Researcher: The target is the putative pre-16S rRNA nuclease from Vibrio vulnificus: MSRTIMAFDFGTKSIGSAIGQEITGTASPLKAFKANDGIPNWDEIEKQIKEWQPNLLVVGLPTDLHGKALETITPRAKKFAQRLQGRFALPVELHDERLSTTEARSELFSMGGYKALSKGNVDCQSAVIILESWFEAQWG

The starting minibinder is: SLRRRLRRRLKREFYPIRVAANPIIIGMVRDMRKNGATEADLAAHDAVVDSFLAEKRRYEELRAAL

The predicted pose of the binder on its target:
């Protein structure tokens, strides 16, 4: 069977997540995890990992429009990925998430207007965009 | 533009199919990993995957024609 992939959109106040299957090349929103200065409730993340048993974790690496690292948030996203790997002993990949939040807001607005733009919806849809971009990169 | 509007509408129509199918497929994989897969389980999984891939291919073909 193909791999199940869980992706994360790191933020200091909220971490969005998505789940997908490699054979379909698509993702669905999962859960937004509240974070305190980038630190989530790890038990809540563990519950999702135990529930869905992903084979690989993907963390969006926030960059500017030209793919350059953002001084503050990019190192913290990398640290979040290291903590995931250390806590759950799963492979973790970083993926360039250029403009994923902007795309998430646009997609949610087209689907349900301003009501669809809740913070949790945007964060999880950003993680969907990250994971689907990761899938497209695997196919070339 | 008209092309962009049509692509947005097409994406909006495909999105519910994707959202409905992925949890089902992922749940089937999870259950088969935990419990072992019967031939019926594999056939049911493959049928759902094939149905979804047919819809995804149709969406991609329509989008590319725009």
């Amino acid at each position: 069977m193909s791999r199940t992939i869980m992706a994360f959109d790191f933020g200091t106040k909220s971490i969005g997540s998505a789940i997908g299957q490699e054979i379909t090349g698509t993702a669905s929103p999962l859960k937004a995890f509240k974070a305190n200065d980038g630190i989530p409730n790890w038990d809540e993340i563990e519950k999702q990992i135990k529930e869905w048993q992903p084979n690989l974790l993907v963390v969006g690496l926030p960059t500017d429009l030209h793919g350059k690292a953002l001084e503050t948030i990019t190192p913290r996203a990398k640290k979040f990925a290291q903590r995931l790997q250390g806590r759950f002993a799963l492979p973790v990949e970083l993926h360039d998430e250029r403009l994923s939040t902007t795309e998430a807001r646009s997609e949610l607005f087209s689907m349900g207007g301003y009501k669809a733009l809740s913070k949790g919806n945007v964060d999880c849809q950003s993680a969907v965009i990250i994971l689907e971009s990761w899938f497209e990169a695997q196919w070339g | 533009s008209l092309r962009r509007r049509l692509r947005r509408r097409l994406k909006r129509e495909f999105y519910p199919i994707r959202v409905a199918a992925n949890p089902i497929i992922i749940g089937m994989v999870r259950d088969m990993r935990k419990n072992g897969a019967t031939e019926a389980d594999l056939a049911a999984h493959d049928a759902v995957v094939d149905s979804f891939l047919a819809e995804k291919r149709r969406y991609e073909e329509l989008r590319a024609a725009l």

Modeller: All structures and binding effects here come from computation, not measurement.

Researcher: In the binder's first helix, Ile25 only grazes target Gln21 and Thr24. Any predicted binding penalty from I25L?

Modeller: Yes, a penalty, so the starting design remains the incumbent. The mutant has no reliable pose. Leucine is just as hydrophobic but branches differently, so shape may matter here.

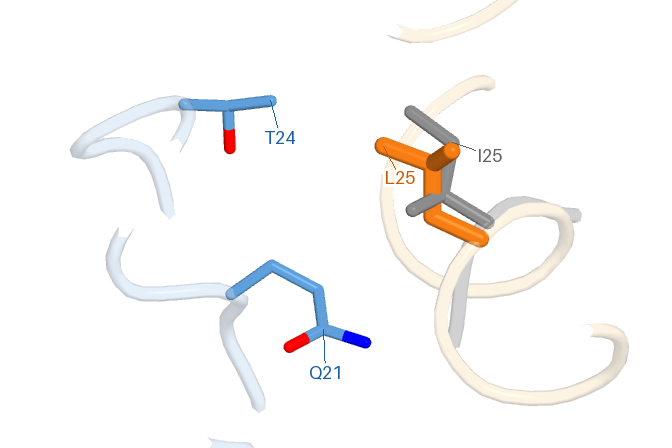
I25L beside target Gln21 and Thr24, with the old side chain gray, the new one orange and target residues blue. Each close-up shows one of several predicted models, with close polar atoms joined by dashes; the description keeps to bonds found in a majority of the models.

Researcher: Binder Arg18 touches target Thr26 and salt-bridges Glu132, while binder Ile26 rests on target Ile19, Gly20 and Trp52. Summarise the binding consequence of R18H+I26Q.

Modeller: Greatly reduced binding is predicted, with no dependable pose. Losing either the positive charge or the hydrophobic packing could be responsible.

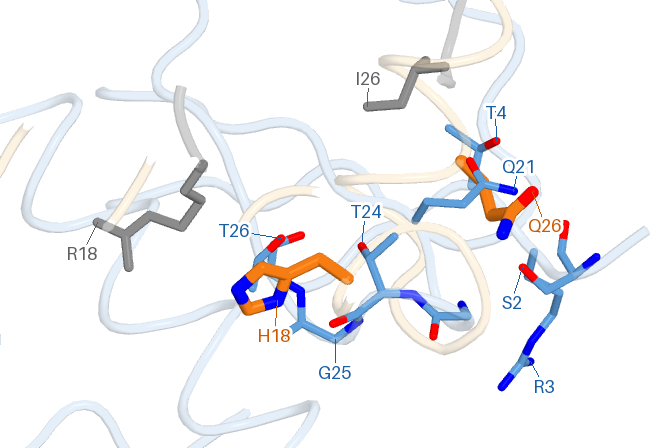
R18H+I26Q laid onto the incumbent's pose, near target Gln21, Thr24 and Thr26.

Researcher: Binder Asn22, in the first helix, hydrogen-bonds to target Thr26, Ala27 and Ser28. Would N22Y hurt the binder's grip?

Modeller: Yes, it is expected to weaken binding severely. No convincing pose emerges. Asparagine's compact amide both donates and accepts hydrogen bonds close to the target backbone, where a ring probably cannot fit.

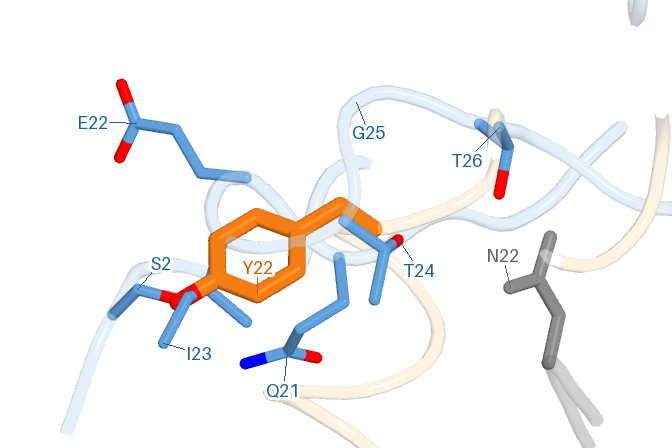
N22Y laid onto the incumbent's pose, near target Gln21, Thr24 and Thr26.

Researcher: Any penalty from N22W, replacing that same hydrogen-bonding asparagine?

Modeller: Yes, a large predicted penalty, again without a trustworthy pose. Tryptophan is bulkier still, supporting the idea of a tight polar site.

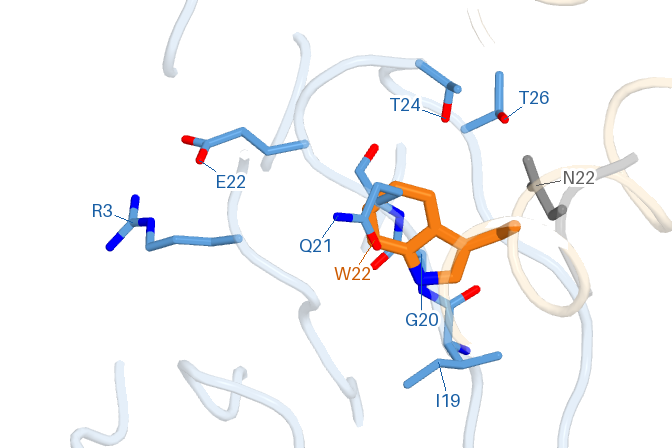
N22W laid onto the incumbent's pose, near target Ile19, Gln21 and Thr26.

Researcher: Binder Arg33 hydrogen-bonds to target Asn55 and the backbones of Ser2 and Gln53. His45, in the binder's second helix, has no steady contact. What does R33K+H45Y do to binding?

Modeller: It enhances predicted binding and becomes the incumbent. In a shifted pose, Lys33 keeps the bonds to target Gln53 and Asn55, while Tyr45 lies against target Met1 and bonds to Ser2. Holding the target's N-terminus may help, but neither mutation can be credited alone.

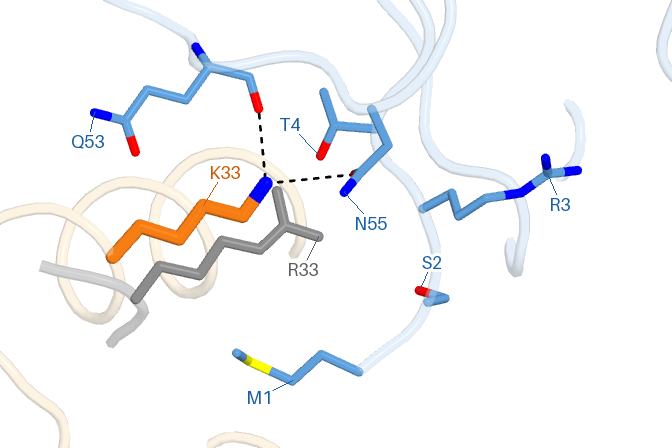
R33K with target Ser2, Gln53 and Asn55.

Researcher: Binder Asn22 now bonds to target Gln21, Thr24, Thr26 and Ser28. Binder Arg30 salt-bridges target Glu51 and touches Trp52. Would N22Y+R30H loosen the grip?

Modeller: Yes, modelled binding weakens sharply, and the mutant cannot be placed reliably. N22Y was very damaging alone, so it could account for this without R30H.

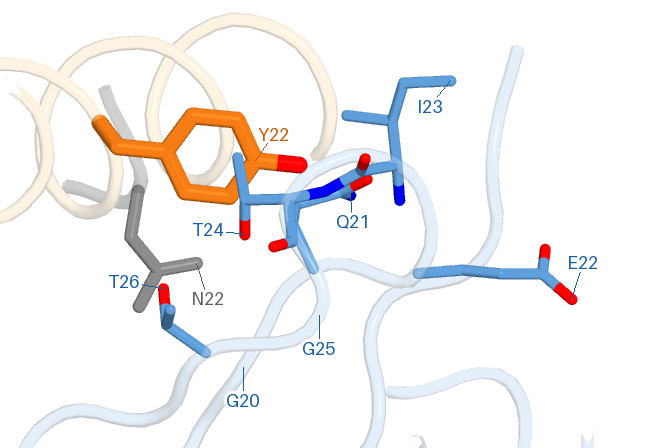
N22Y with the double mutant laid onto the incumbent's pose, near target Gln21, Thr24 and Thr26.

Researcher: Val29, in the binder's first helix, sits against target Met1. Any binding cost from V29S?

Modeller: Yes, a cost is predicted. The pose shifts, and Ser29 only brushes target Met1 and Gln21. A small hydroxyl side chain is probably a poorer partner for methionine than valine's methyl groups.

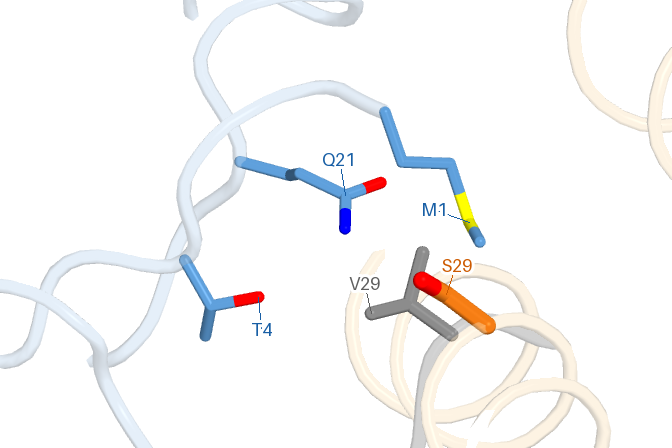
V29S with target Met1, Thr4 and Gln21.

Researcher: Binder Lys33 holds target Gln53 and Asn55, and binder Tyr45 holds target Met1 and Ser2. Summarise the effect of K33D+Y45E.

Modeller: Predicted binding is about unaltered, and the incumbent stays. The binder repositions, with Asp33 just reaching target Met1 and Glu45 skimming target Ile23. The lost bonds seem dispensable, or perhaps new contacts from binder Arg18 to target Ala27, Ser28 and Pro29 compensate.

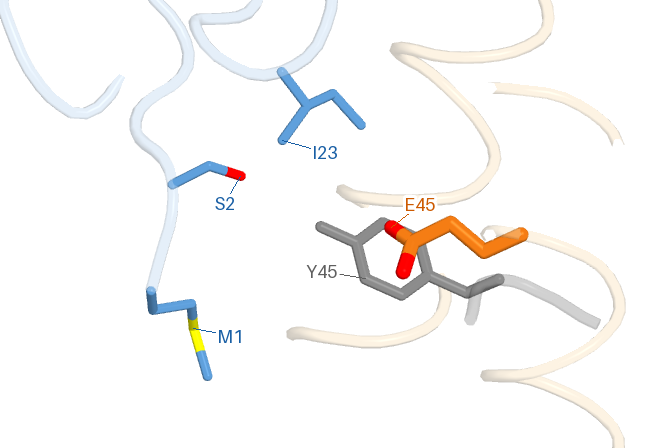
Y45E with target Met1, Ser2 and Ile23.

Researcher: Binder Ile26, in the first helix, covers target Ile19, Gly20, Gln21 and Trp52. Would I26E hurt binding?

Modeller: Yes, it is expected to weaken it. In a shifted pose, Glu26 touches the same residues and adds a hydrogen bond to target Gln21. Burying a charge beside hydrophobic groups probably costs more than that bond returns.

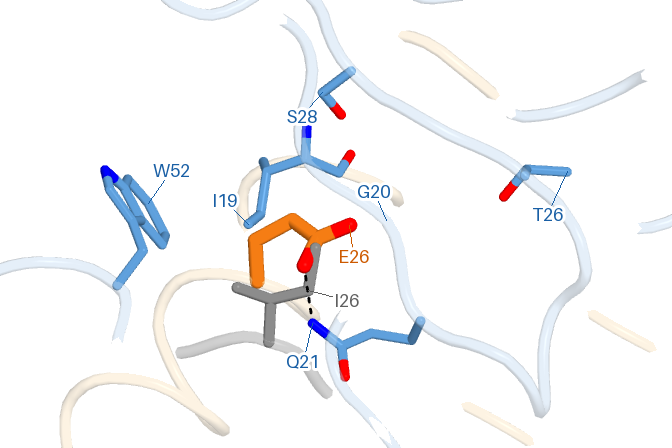
I26E with target Ile19, Gly20, Gln21 and Trp52.

Researcher: Any penalty from I26S, on that same patch?

Modeller: None; it's a predicted bonus, and this becomes the incumbent. Ser26 hydrogen-bonds to target Gln21 and still touches Trp52, while binder Arg18 regains its salt bridge to target Glu132. Serine offers the hydrogen bond without glutamate's charge, and its small size may let nearby binder Asn22 settle better.

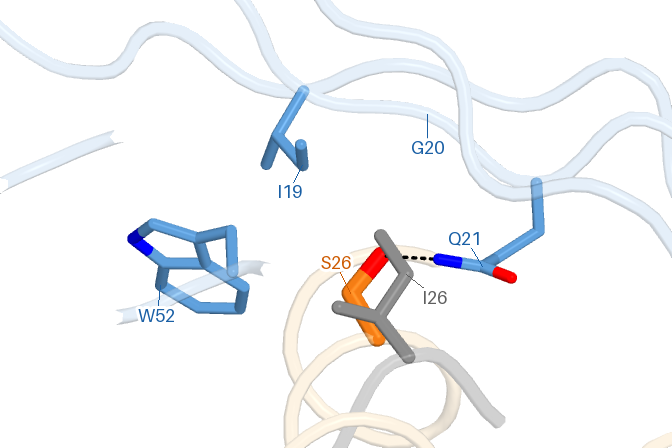
I26S with target Ile19, Gly20, Gln21 and Trp52.

Researcher: Binder Val29 now contacts target Met1 and Gln21. What is the binding consequence of V29Q?

Modeller: Much weaker computed binding. Gln29 still touches target Met1 and adds hydrogen bonds to Thr4 and the Ser2 backbone, so its own contacts don't readily explain the drop. Since serine also did worse, this position may prefer a nonpolar group, which sheds water more cheaply.

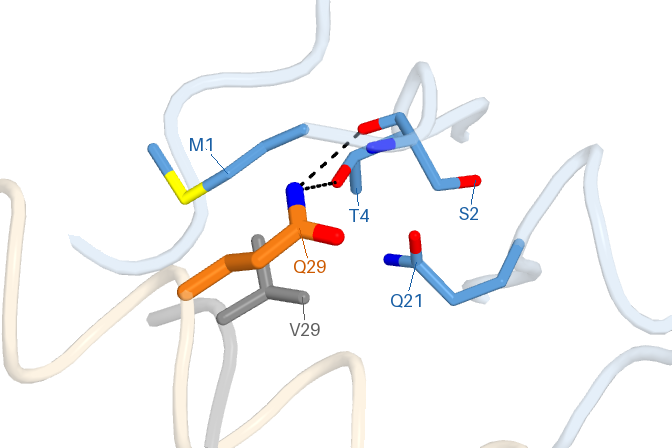
V29Q with target Met1, Ser2, Thr4 and Gln21.

Researcher: Binder Arg18 pairs with target Glu132, and binder Val29 leans on target Met1 and Gln21. Would R18N+V29S weaken the hold?

Modeller: Yes, the predicted loss is large. Asn18 touches target Thr26 but forms no salt bridge, and Ser29 makes only glancing contacts. V29S alone did less harm to an earlier incumbent, suggesting that losing arginine adds to the damage.

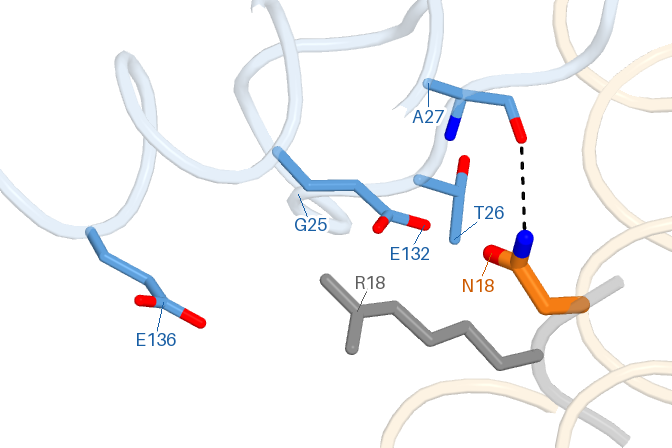
R18N with target Thr26, Glu132 and Glu136.

Researcher: Tyr15, in the binder's first helix, meets target Met111, and Phe52, in its second, lies over target Thr24 and Thr26. Any penalty from Y15F+F52T?

Modeller: Yes, a heavy one is predicted. The pose moves, and neither new residue keeps a stable contact. Threonine probably lacks the ring's reach, though loss of tyrosine's hydroxyl may also contribute.

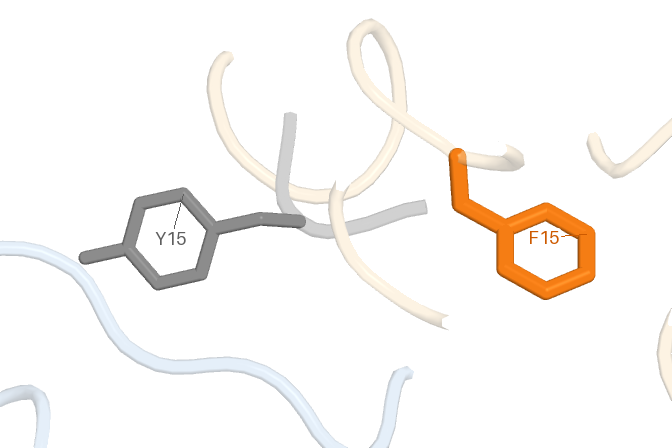
Y15F, with the old binder laid onto the new pose and no target residue close enough to draw.

Researcher: Binder Arg30 lies against target Glu51 and Trp52, salt-bridging the glutamate. Leu53, in the binder's second helix, touches target Thr24. Summarise the effect of R30F+L53K.

Modeller: Reduced binding is predicted. Phe30 keeps the packing but cannot form the salt bridge, and Lys53 only grazes target Ile23. The missing charge pair, the missing leucine contact or both could explain it.

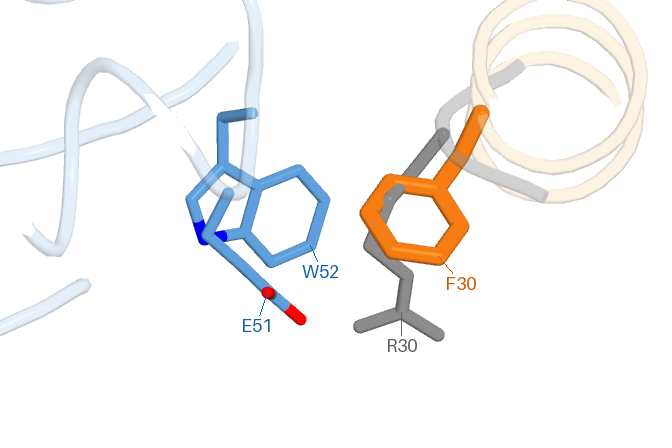
R30F with target Glu51 and Trp52.

Researcher: Val19, in the binder's first helix, makes no lasting target contact. Would V19K hurt the grip?

Modeller: No, it is predicted to improve it, making this the incumbent. Lys19 lies along target Thr26, bonds to the Ala27 backbone and takes over the Glu132 salt bridge from binder Arg18. Binder Lys11 also pairs with target Glu136. A long, positively charged side chain apparently reaches partners that valine cannot.

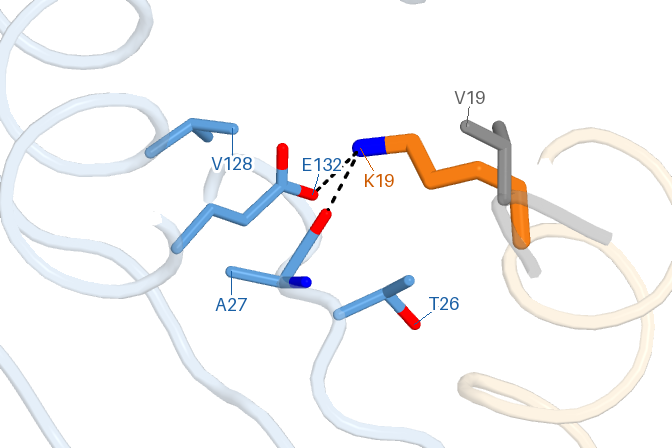
V19K with target Thr26, Ala27, Val128 and Glu132.

Researcher: Binder Lys19 engages target Thr26, Ala27 and Glu132, and binder Ser26 bonds to target Gln21. Any penalty from K19W+S26I?

Modeller: Yes, a steep modelled penalty. The pose shifts, with Trp19 against target Pro29 and Met111, and Ile26 against target Thr4, Ile19, Gln21 and Trp52. This packing probably cannot replace lysine's salt bridge and serine's hydrogen bond, though the two effects aren't separated.

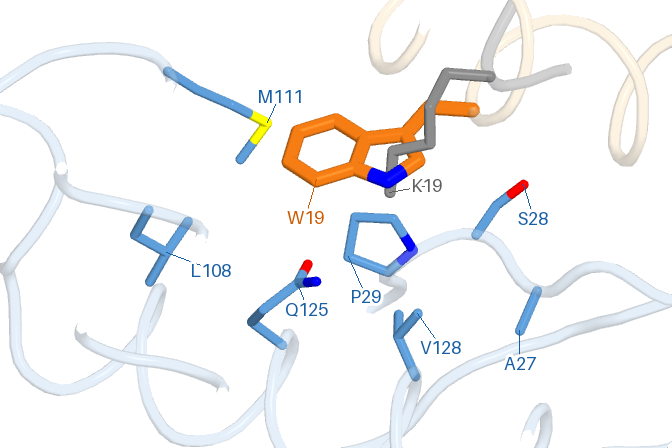
K19W with target Ala27, Ser28, Pro29 and Met111.

Researcher: Which design comes out best overall?

Modeller: The one carrying V19K+I26S+R33K+H45Y, predicted to bind far better than the start, with a confidently modelled interface: SLRRRLRRRLKREFYPIRKAANPIISGMVRDMKKNGATEADLAAYDAVVDSFLAEKRRYEELRAAL

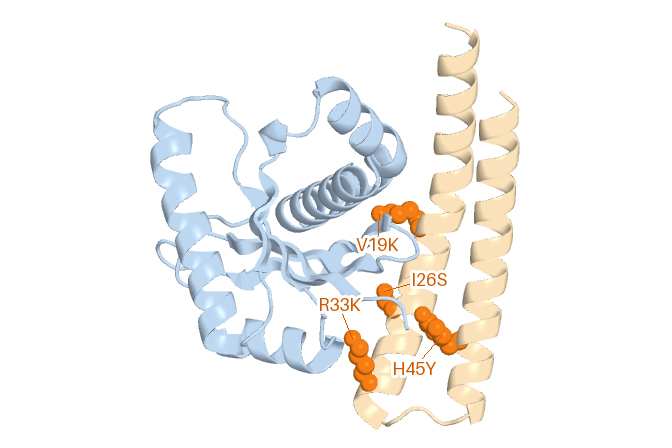
The final complex, with the target pale blue, the binder pale orange and side chains that differ from the start as orange spheres.

Researcher: What does this target want from a binder?

Modeller: The predictions favor a first helix with a compact polar centre: Asn22 bonding to target Ser28 and the Ile19 and Gln21 backbones, and small, neutral Ser26 bonding to target Gln21. They favor long, positive side chains around it, with binder Lys19 facing target Glu132, binder Arg18 along target Thr24 to Thr26, and probably binder Arg30 facing target Glu51.

They also favor nonpolar support from binder Ile25 and Val29. Binder Tyr15 against target Met111, and binder Phe52 and Leu53 against target Ile23, look worth keeping, though that evidence comes from paired mutations. Binder positions 33 and 45 appear more tolerant.

The predictions argue against aromatic rings at binder position 22, leucine at 25, glutamate at 26 and polar residues at 29, even where the replacement adds hydrogen bonds.